# Designing a minibinder against a DOD-type homing endonuclease domain

## The target and its site

The target is a DOD-type homing endonuclease domain-containing protein from a marine metagenome, and the sequence used may be just one domain of it.

Target sequence: MYDYYIVGFLYNKGYVDLIRGAVRVQCQDHDILEYIKQVLGKGSIHGNILRIYDKDIADKVSYYRRLDISAIPPEEFCNFVRGYFDAHGCVYVRQDKYAQVTMTLRRDFAYYIQNILIFNGIESIVKPLKSSFQLTVSKRVAIEKFKAFIYRDSVCRMESKHSRLFSV

Starting binder, 78 residues: MSEKEKEFRRLVINLMNAIAKAMTNDEENLKKFKKLRKELAAAKNLKDLYKILEEIKEAGQEEIYKDFKERADKLEKK

Structure prediction before any mutation:
């Protein structure tokens, strides 16, 4: 059983060296680093960096990036999306006091995330950029559904993004 | 939610992802993908799903059609 929050958070984030068996994760939110350390079972935190020297853990983290998104249980979609959002998402608070959420993604991955959102009744837009795609949730109803979807019963989350989404 | 309903919902999302992989590489197929996905999001039962699968076949996605028709047939028998 995977921790799908961490699978989402480390999906294309962090450094993995399979030869040395090293994992390095940089994050300003120390509670997230402590959570990753607790779940993976090893590591030391200095400043904003968690470092792990363990070949089995490096293999595990490397495997997260190869996980077939279709293998994620539907009940875990919220945890996967929250992890990815915390690692790669941005929150913009508009003058009308509602948040806008964006994520920058590879093309194939952008539509997979959009499928998860639509499957859960959350409208979003995917637009091409120069070398990537941008997924945006901006309609008021969609933002409220997104908040409810990713934060219900959450154990780990990036408090800065949570605070901005709920500041309105 | 019953186990059959959970299996149906998993089948729908897996089909959405399969057509996303196959049909988002060019603008014509992207339009077809968005239409098919909208129909999948609204699908309530296997009858709806079978109709959408025929549209997927007509869009030239024979491998996806065959794979997911077999999965739908298995679910229907339960």
């Amino acid at each position: 059983m995977y921790d799908y929050y961490i699978v989402g958070f480390l999906y294309n984030k962090g450094y993995v060296d399979l030869i040395r068996g090293a994992v390095r994760v940089q994050c300003q939110d120390h509670d997230i680093l402590e959570y990753i350390k607790q779940v993976l079972g090893k590591g030391s935190i200095h400043g904003n960096i968690l470092r792990i020297y363990d070949k089995d853990i490096a293999d595990k983290v490397s495997y997260y990036r190869r996980l077939d998104i279709s293998a994620i249980p539907p009940e875990e979609f919220c945890n996967f999306v929250r992890g990815y959002f915390d690692a790669h998402g941005c929150v913009y608070v508009r003058q009308d006091k509602y948040a806008q959420v964006t994520m920058t993604l590879r093309r194939d991955f952008a539509y997979y995330i959009q499928n998860i959102l639509i499957f859960n009744g959350i409208e979003s837009i995917v637009k091409p950029l120069k070398s990537s795609f941008q997924l945006t949730v901006s309609k008021r109803v969609a933002i409220e559904k997104f908040k409810a979807f990713i934060y219900r019963d959450s154990v780990c989350r990036m408090e800065s993004k949570h605070s901005r989404l709920f500041s309105v | 939610m019953s186990e059959k309903e959970k299996e149906f919902r998993r089948l729908v999302i897996n089909l959405m992802n399969a057509i996303a992989k196959a049909m988002t590489n060019d603008e014509e197929n992207l339009k077809k993908f968005k239409k098919l996905r909208k129909e999948l999001a609204a699908a309530k039962n296997l009858k709806d799903l079978y109709k959408i699968l025929e549209e997927i076949k007509e869009a030239g996605q024979e491998e996806i059609y065959k794979d997911f028709k077999e999965r739908a047939d298995k679910l229907e028998k339960k």

The site centred on a target helix carrying R107, D108, Y111, Y112, Q114, N115, I116, I118 and F119, beside a patch that included S70, P74 and F77. The starting binder laid its first helix across both areas, while the following loop and second helix met the target around Y111 and I118.

All structures and binding effects described here were computed, not measured. In each round, a script mutated the current lead, the best design so far, and the variant was compared with that lead.

## The binder's two helices

Round 1 made L30D in the binder's second helix, and the variant ranked far worse. Leucine had packed against target Y111, whereas aspartate hardly reached it. Binder A20 also moved from target Y112 to Y111. A short, charged side chain is a poor cover for an aromatic ring, which probably explains the loss.

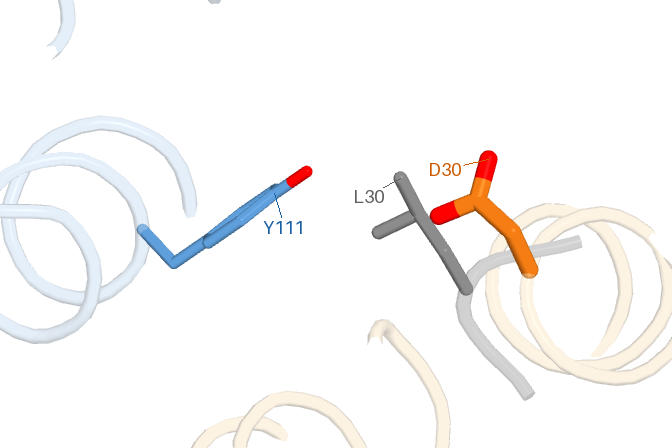
L30D beside target Y111, with the old side chain in gray, the new one in orange and target residues in blue. These views use one predicted model apiece and draw its polar contacts as dashes; only those that persist from model to model count as bonds in the text.

Round 2 combined R9N and A20M in the first helix and came out behind in the prediction. Asparagine kept arginine's contact with target F119, and methionine reached target Y111 as well as Y112. However, binder M16 lost its backbone hydrogen bond to target N115. The bulkier residue at 20 may have shifted the helix, although the two mutations were not separated.

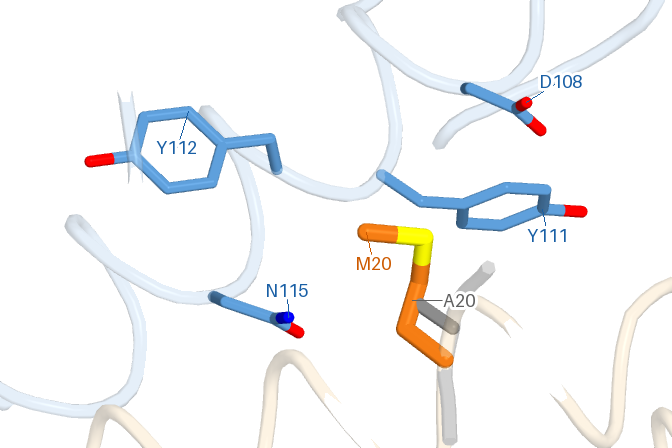
A20M with target D108, Y111, Y112 and N115.

Round 3 tried R10Y, also in the first helix, and ranked about level with the current lead. Tyrosine rested on target P74 as arginine had, and added a hydrogen bond to target E75. A bond at the edge of an interface competes with water and may be worth little. The starting design stayed in place.

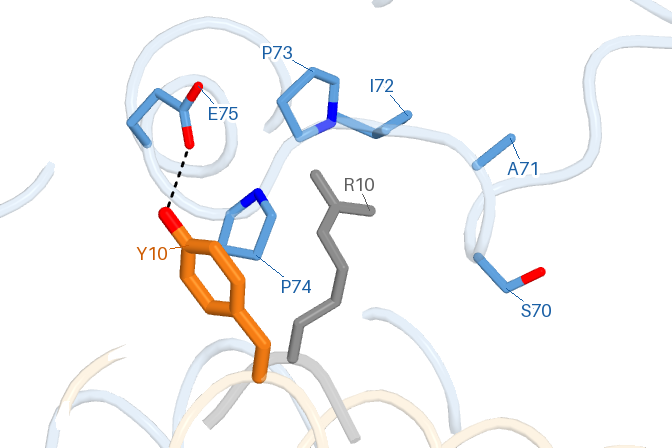
R10Y with the target stretch from S70 to E75.

Round 4 paired I19L in the first helix with K34Y in the second, and the variant ranked better. Neither isoleucine nor leucine at 19 made a lasting target contact. At 34, lysine had made none either, but tyrosine packed against target Y111. Binder T24 lost its backbone hydrogen bond to target R107, though it still bonded to that residue in another way. The added aromatic packing is a plausible source of the gain, but leucine could also have helped by stabilising the helix. Both mutations were carried forward.

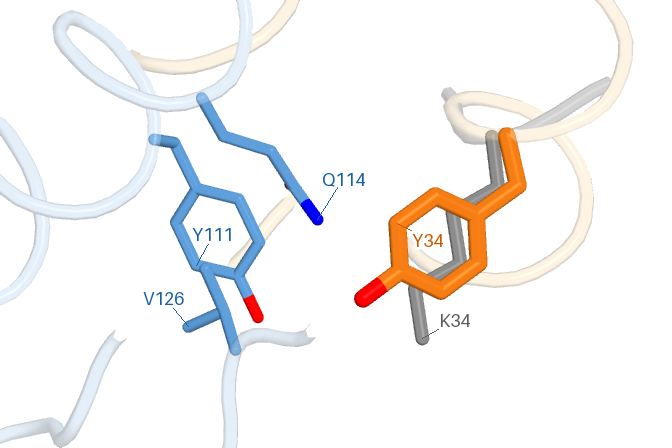
K34Y with target Y111, Q114 and V126.

## The loop and the surroundings of target Y111

In round 5, T24E in the loop and R37S in the second helix together fell far behind in the prediction. Glutamate replaced threonine's hydrogen bond to target R107 with a salt bridge and stayed against Y111. Arginine at 37 had hydrogen-bonded to target Q114 and N115 and lain against Q114 and I118, whereas serine only grazed N115. Serine was probably too short for that role, though glutamate may share the blame. Neither the salt bridge nor new packing by binder R9, A20 and A41 made up the difference.

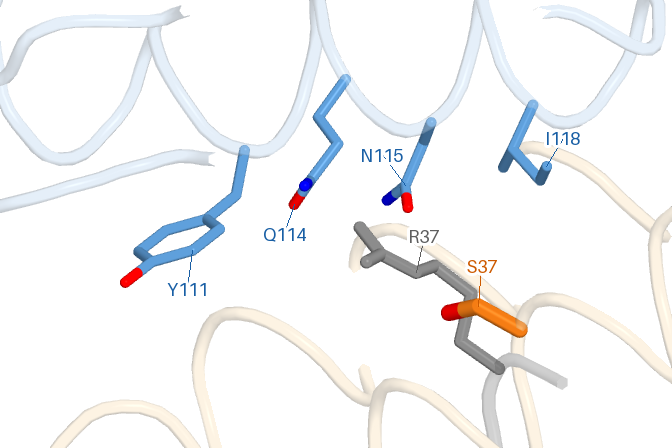
R37S with target Y111, Q114, N115 and I118.

The loop mutation N25Y, in round 6, ranked far worse. Asparagine had only brushed target R107, while tyrosine packed against both R107 and Y111. Meanwhile, binder T24 lost its hydrogen bond to R107. The large ring may have disturbed the loop's fit at a cost greater than its own packing could repay.

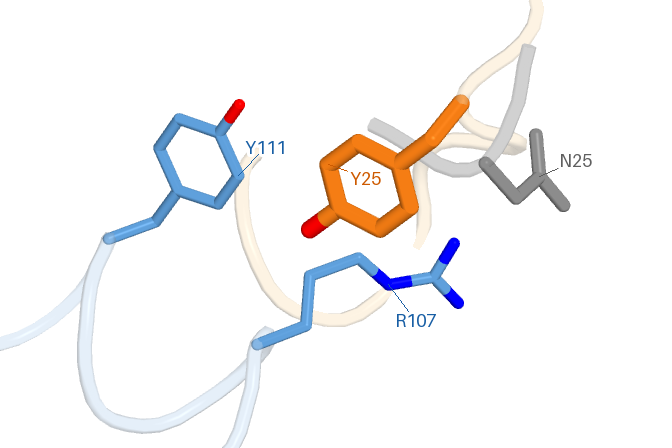
N25Y with target R107 and Y111.

Round 7 brought together K21G, late in the first helix, and Y34I, and the pair ranked worse. Lysine had been only marginally in touch with target R107 and D108, and glycine was similarly marginal at Y112. Isoleucine gave up the tyrosine's packing on target Y111, and binder T24 returned to a backbone bond with R107. The result fits a useful role for Y34, but glycine tends to weaken helices and could also have contributed.

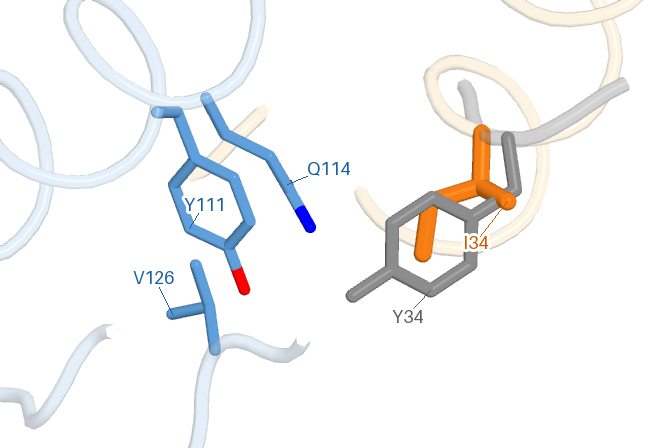
Y34I with target Y111, Q114 and V126.

With R10K and L30F, round 8 came out far behind in the prediction. In the current lead, R10 hydrogen-bonded to the backbone of target S70 and packed on P74, while lysine held no stable contact. Phenylalanine at 30 scarcely met target Y111, and binder T24 and Y34 lost that ring too, with T24 also releasing R107. New contacts from binder M16, M23 and A41 did not compensate. Phenylalanine may have been too bulky for the group around Y111, but its effect cannot be separated from the lysine's.

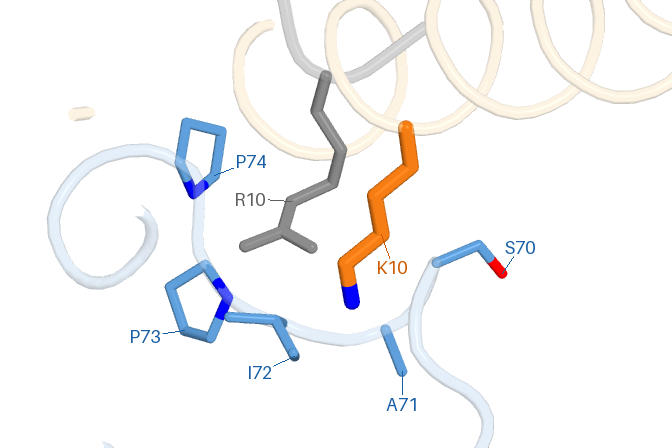
R10K with the target stretch from S70 to P74.

## The central helix face and its flanks

Round 9 introduced I13S and N17L in the middle of the first helix and ranked far worse. Isoleucine had packed among target F77, N115 and F119, and asparagine had lain against Y112 while hydrogen-bonding to N115. The variant had no reliably predicted binding arrangement, so its contacts could not be read. Removing a hydrophobic anchor and a polar partner together presumably left too little to locate the helix.

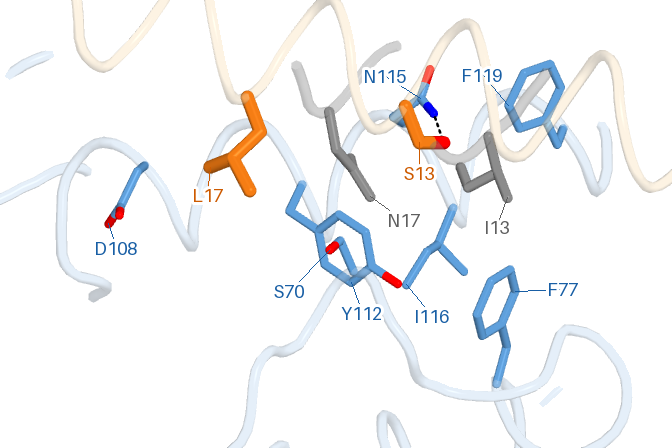
I13S and N17L with target S70, F77, D108, Y112, N115, I116 and F119.

F33L, alone in the second helix, ranked worse in round 10. Phenylalanine had packed on target Y111, and the smaller leucine did not maintain any target contact. Binder T24 and L30 also came away from Y111, and T24 lost its bond to R107, although M16, K21 and M23 found new contacts. The phenyl ring thus appeared to support its neighbours' fit as well as supplying a contact of its own.

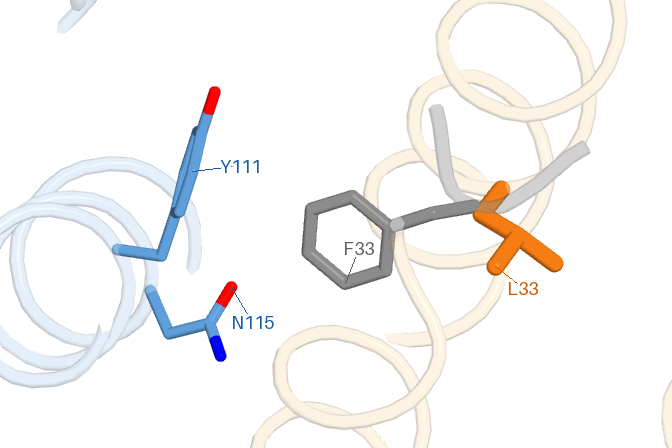
F33L with target Y111 and N115.

Round 11 made I13Y and N14Q in the first helix, and the variant came out ahead in the prediction. Tyrosine kept isoleucine's contacts with target F77, N115 and F119, extended to S70 and I116, and hydrogen-bonded to the backbone of Y112. Glutamine stayed against target S70, as asparagine had, and added a bond to its backbone. Binder N17 also gained a hydrogen bond to S70, while R10 left P74.

This part of the site mixes hydrophobic side chains with accessible backbone, so it plausibly suited a ring with a polar tip and a longer amide next door. Their separate shares of the gain are unknown, and both entered the current lead.

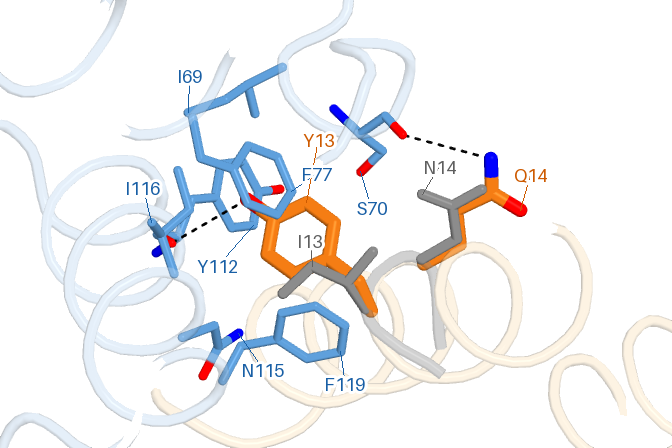
I13Y and N14Q with target I69, S70, F77, Y112, N115, I116 and F119.

Round 12 tested R9P in the first helix with N25F in the loop, which ranked worse. Proline still touched target F119, as arginine had, and phenylalanine packed on target R107, which asparagine had barely met. These contacts do not explain the decline. Proline may have strained the helix because it lacks a backbone NH, or the loop may have disfavoured a ring at 25, as round 6 suggested.

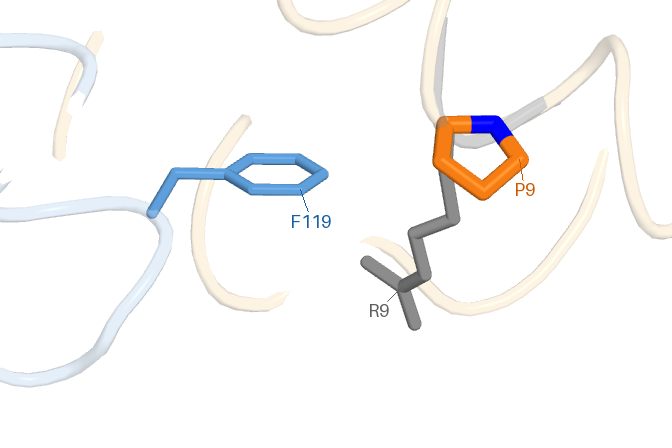
R9P with target F119.

In round 13, the first-helix pair N17V and A20N finished far behind in the prediction. Valine packed on target S70 and Y112 but could not make asparagine's hydrogen bonds to S70 and N115. The new asparagine at 20 left alanine's place against Y112, packed on Y111, and bonded to N115 and the Y111 backbone. Binder Y13 and Q14 lost their bonds to the target backbone, and Y13 came off N115, while M16 and M23 gained contacts. Moving the amide one turn along the helix seems to have upset the surrounding network, though neither mutation was tested alone.

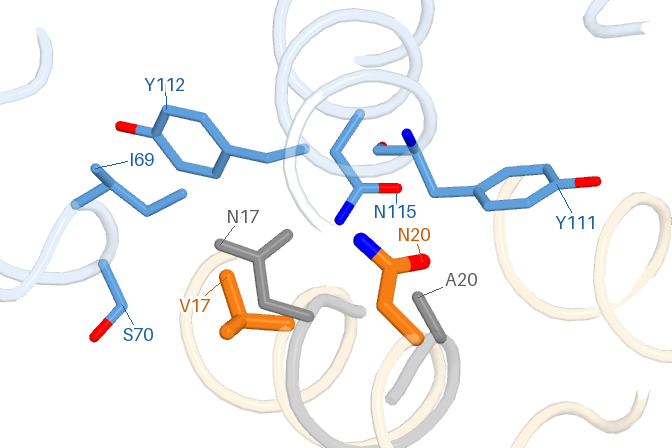
A20N and N17V with target I69, S70, Y111, Y112 and N115.

## Around target N115

Round 14 changed only R37Q in the second helix, and it ranked better. Glutamine kept arginine's hydrogen bonds to target Q114 and N115 and its packing on I118, but no longer packed against Q114. Binder A41 gained contact with I118, and Y13 lost contact with F119. A neutral amide, shorter than arginine but longer than serine, may have let the helix settle closer while still reaching its polar partners. The mutation was kept.

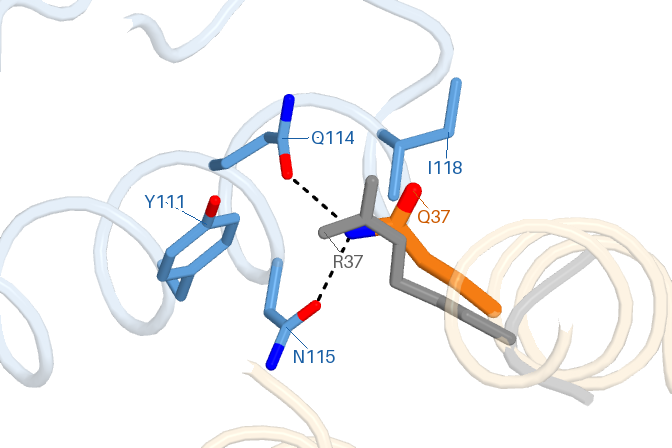
R37Q with target Y111, Q114, N115 and I118.

M16R in the first helix put round 15 far behind in the prediction. Methionine had packed on target N115, with a backbone hydrogen bond to the same residue. With arginine, no dependable placement of the binder emerged. A likely reason is the cost of fitting a long, charged side chain into a snug spot near target I118 and F119.

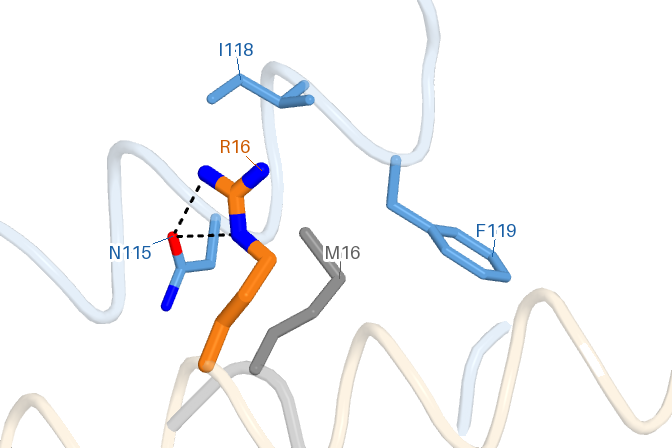
M16R with target N115, I118 and F119.

Round 16 combined Y13H with F33L and ranked far worse. Y13 had packed on target S70, F77, N115 and I116 and bonded to the Y112 backbone, while F33 had rested on Y111. The variant's position on the target was too uncertain to assign contacts. F33L had already hurt an earlier lead without making its placement uncertain, so the smaller, more polar histidine probably added to the damage.

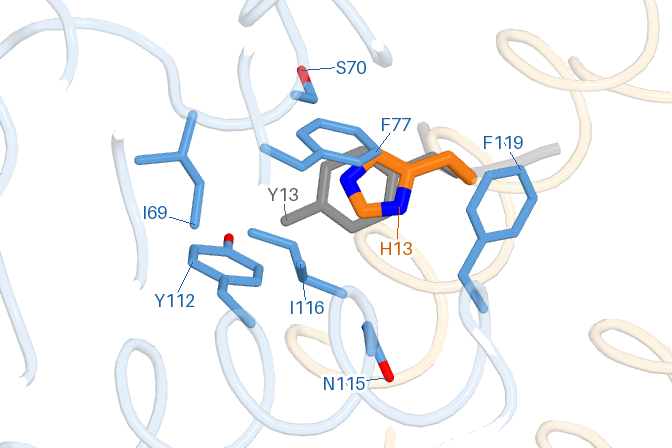
Y13H with target I69, S70, F77, Y112, N115, I116 and F119.

Round 17 made Y13Q by itself, and the design ranked worse. Glutamine retained packing on target F77 and I116, but lost the tyrosine's contacts with S70 and N115 and its bond to the Y112 backbone. Binder N17 also let go of S70, and F33 of Y111. This single mutation supported the value of tyrosine here, probably because its rigid ring both filled the space and positioned its hydroxyl.

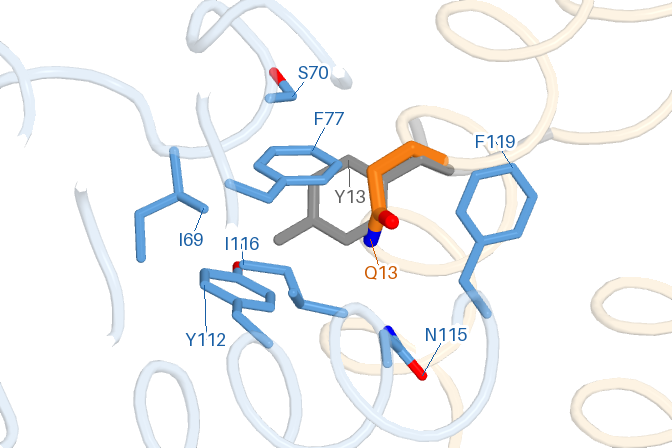
Y13Q with target I69, S70, F77, Y112, N115, I116 and F119.

M16Y, in round 18, came out far behind in the prediction. Tyrosine preserved methionine's packing and backbone bond with target N115 and also reached I118. Binder Y34 gained a bond to target Y111, but Y13 came off N115 and switched its backbone partner from Y112 to I69. Binder N17 now packed on S70 without bonding to it. The ring apparently displaced its neighbours, which, with the arginine result, suggests little spare room at 16.

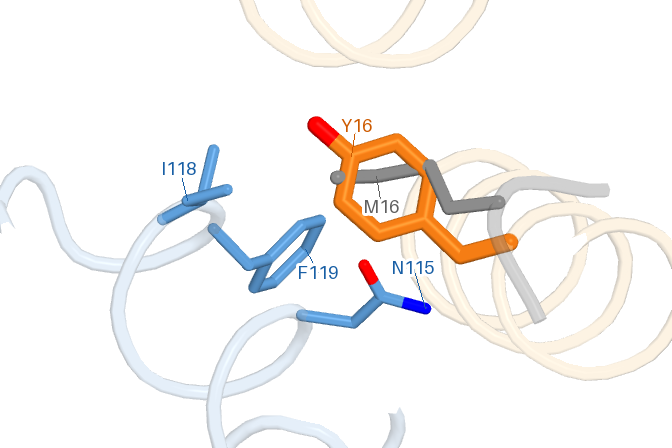
M16Y with target N115, I118 and F119.

## What the target wants from a binder

The best design was the lead from round 14, carrying I13Y, N14Q, I19L, K34Y and R37Q. It ranked far better than the start, and its interface was predicted with confidence.

Final binder: MSEKEKEFRRLVYQLMNALAKAMTNDEENLKKFYKLQKELAAAKNLKDLYKILEEIKEAGQEEIYKDFKERADKLEKK

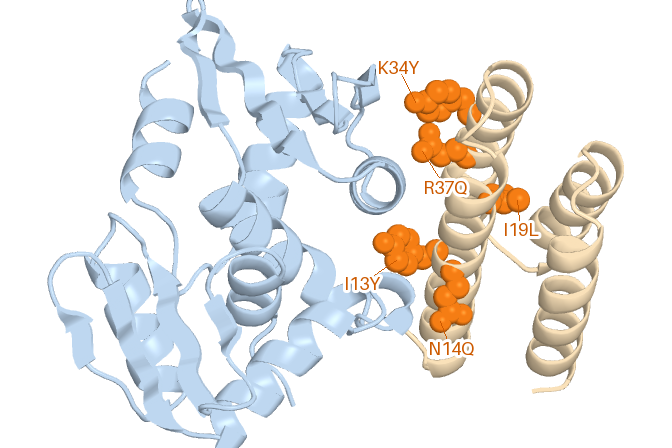
The whole final complex, with the target in pale blue, the binder in pale orange and the side chains that differ from the start as orange spheres.

At the centre, the predictions favoured tyrosine at binder position 13, packed against target F77 and I116 and bonded to the Y112 backbone. Around it, they favoured neutral amides: binder Q14 and N17 for target S70, and binder N17 and Q37 for target N115, with Q37 also reaching Q114. Position 16 did best with flexible, uncharged methionine, and position 20 with small alanine, although its replacements were tested only in pairs.

Around target Y111, the predictions favoured a fitted group of binder L30, F33 and Y34, with loop residue T24 alongside and bonded to target R107. Binder R9 and V12 covered target F119, and A41 covered I118. Position 10 accepted tyrosine without benefit.

The predictions argued against aspartate at 30, arginine or tyrosine at 16, a ring at 25, and smaller replacements for Y13 or F33. Paired results also counselled caution over serine at 37, the loss of the amide at 17, and glycine or proline within the first helix. Added contacts often accompanied a worse ranking when they came at the expense of existing ones, so a mutation was best judged by what happened to its neighbours as well as by what it touched.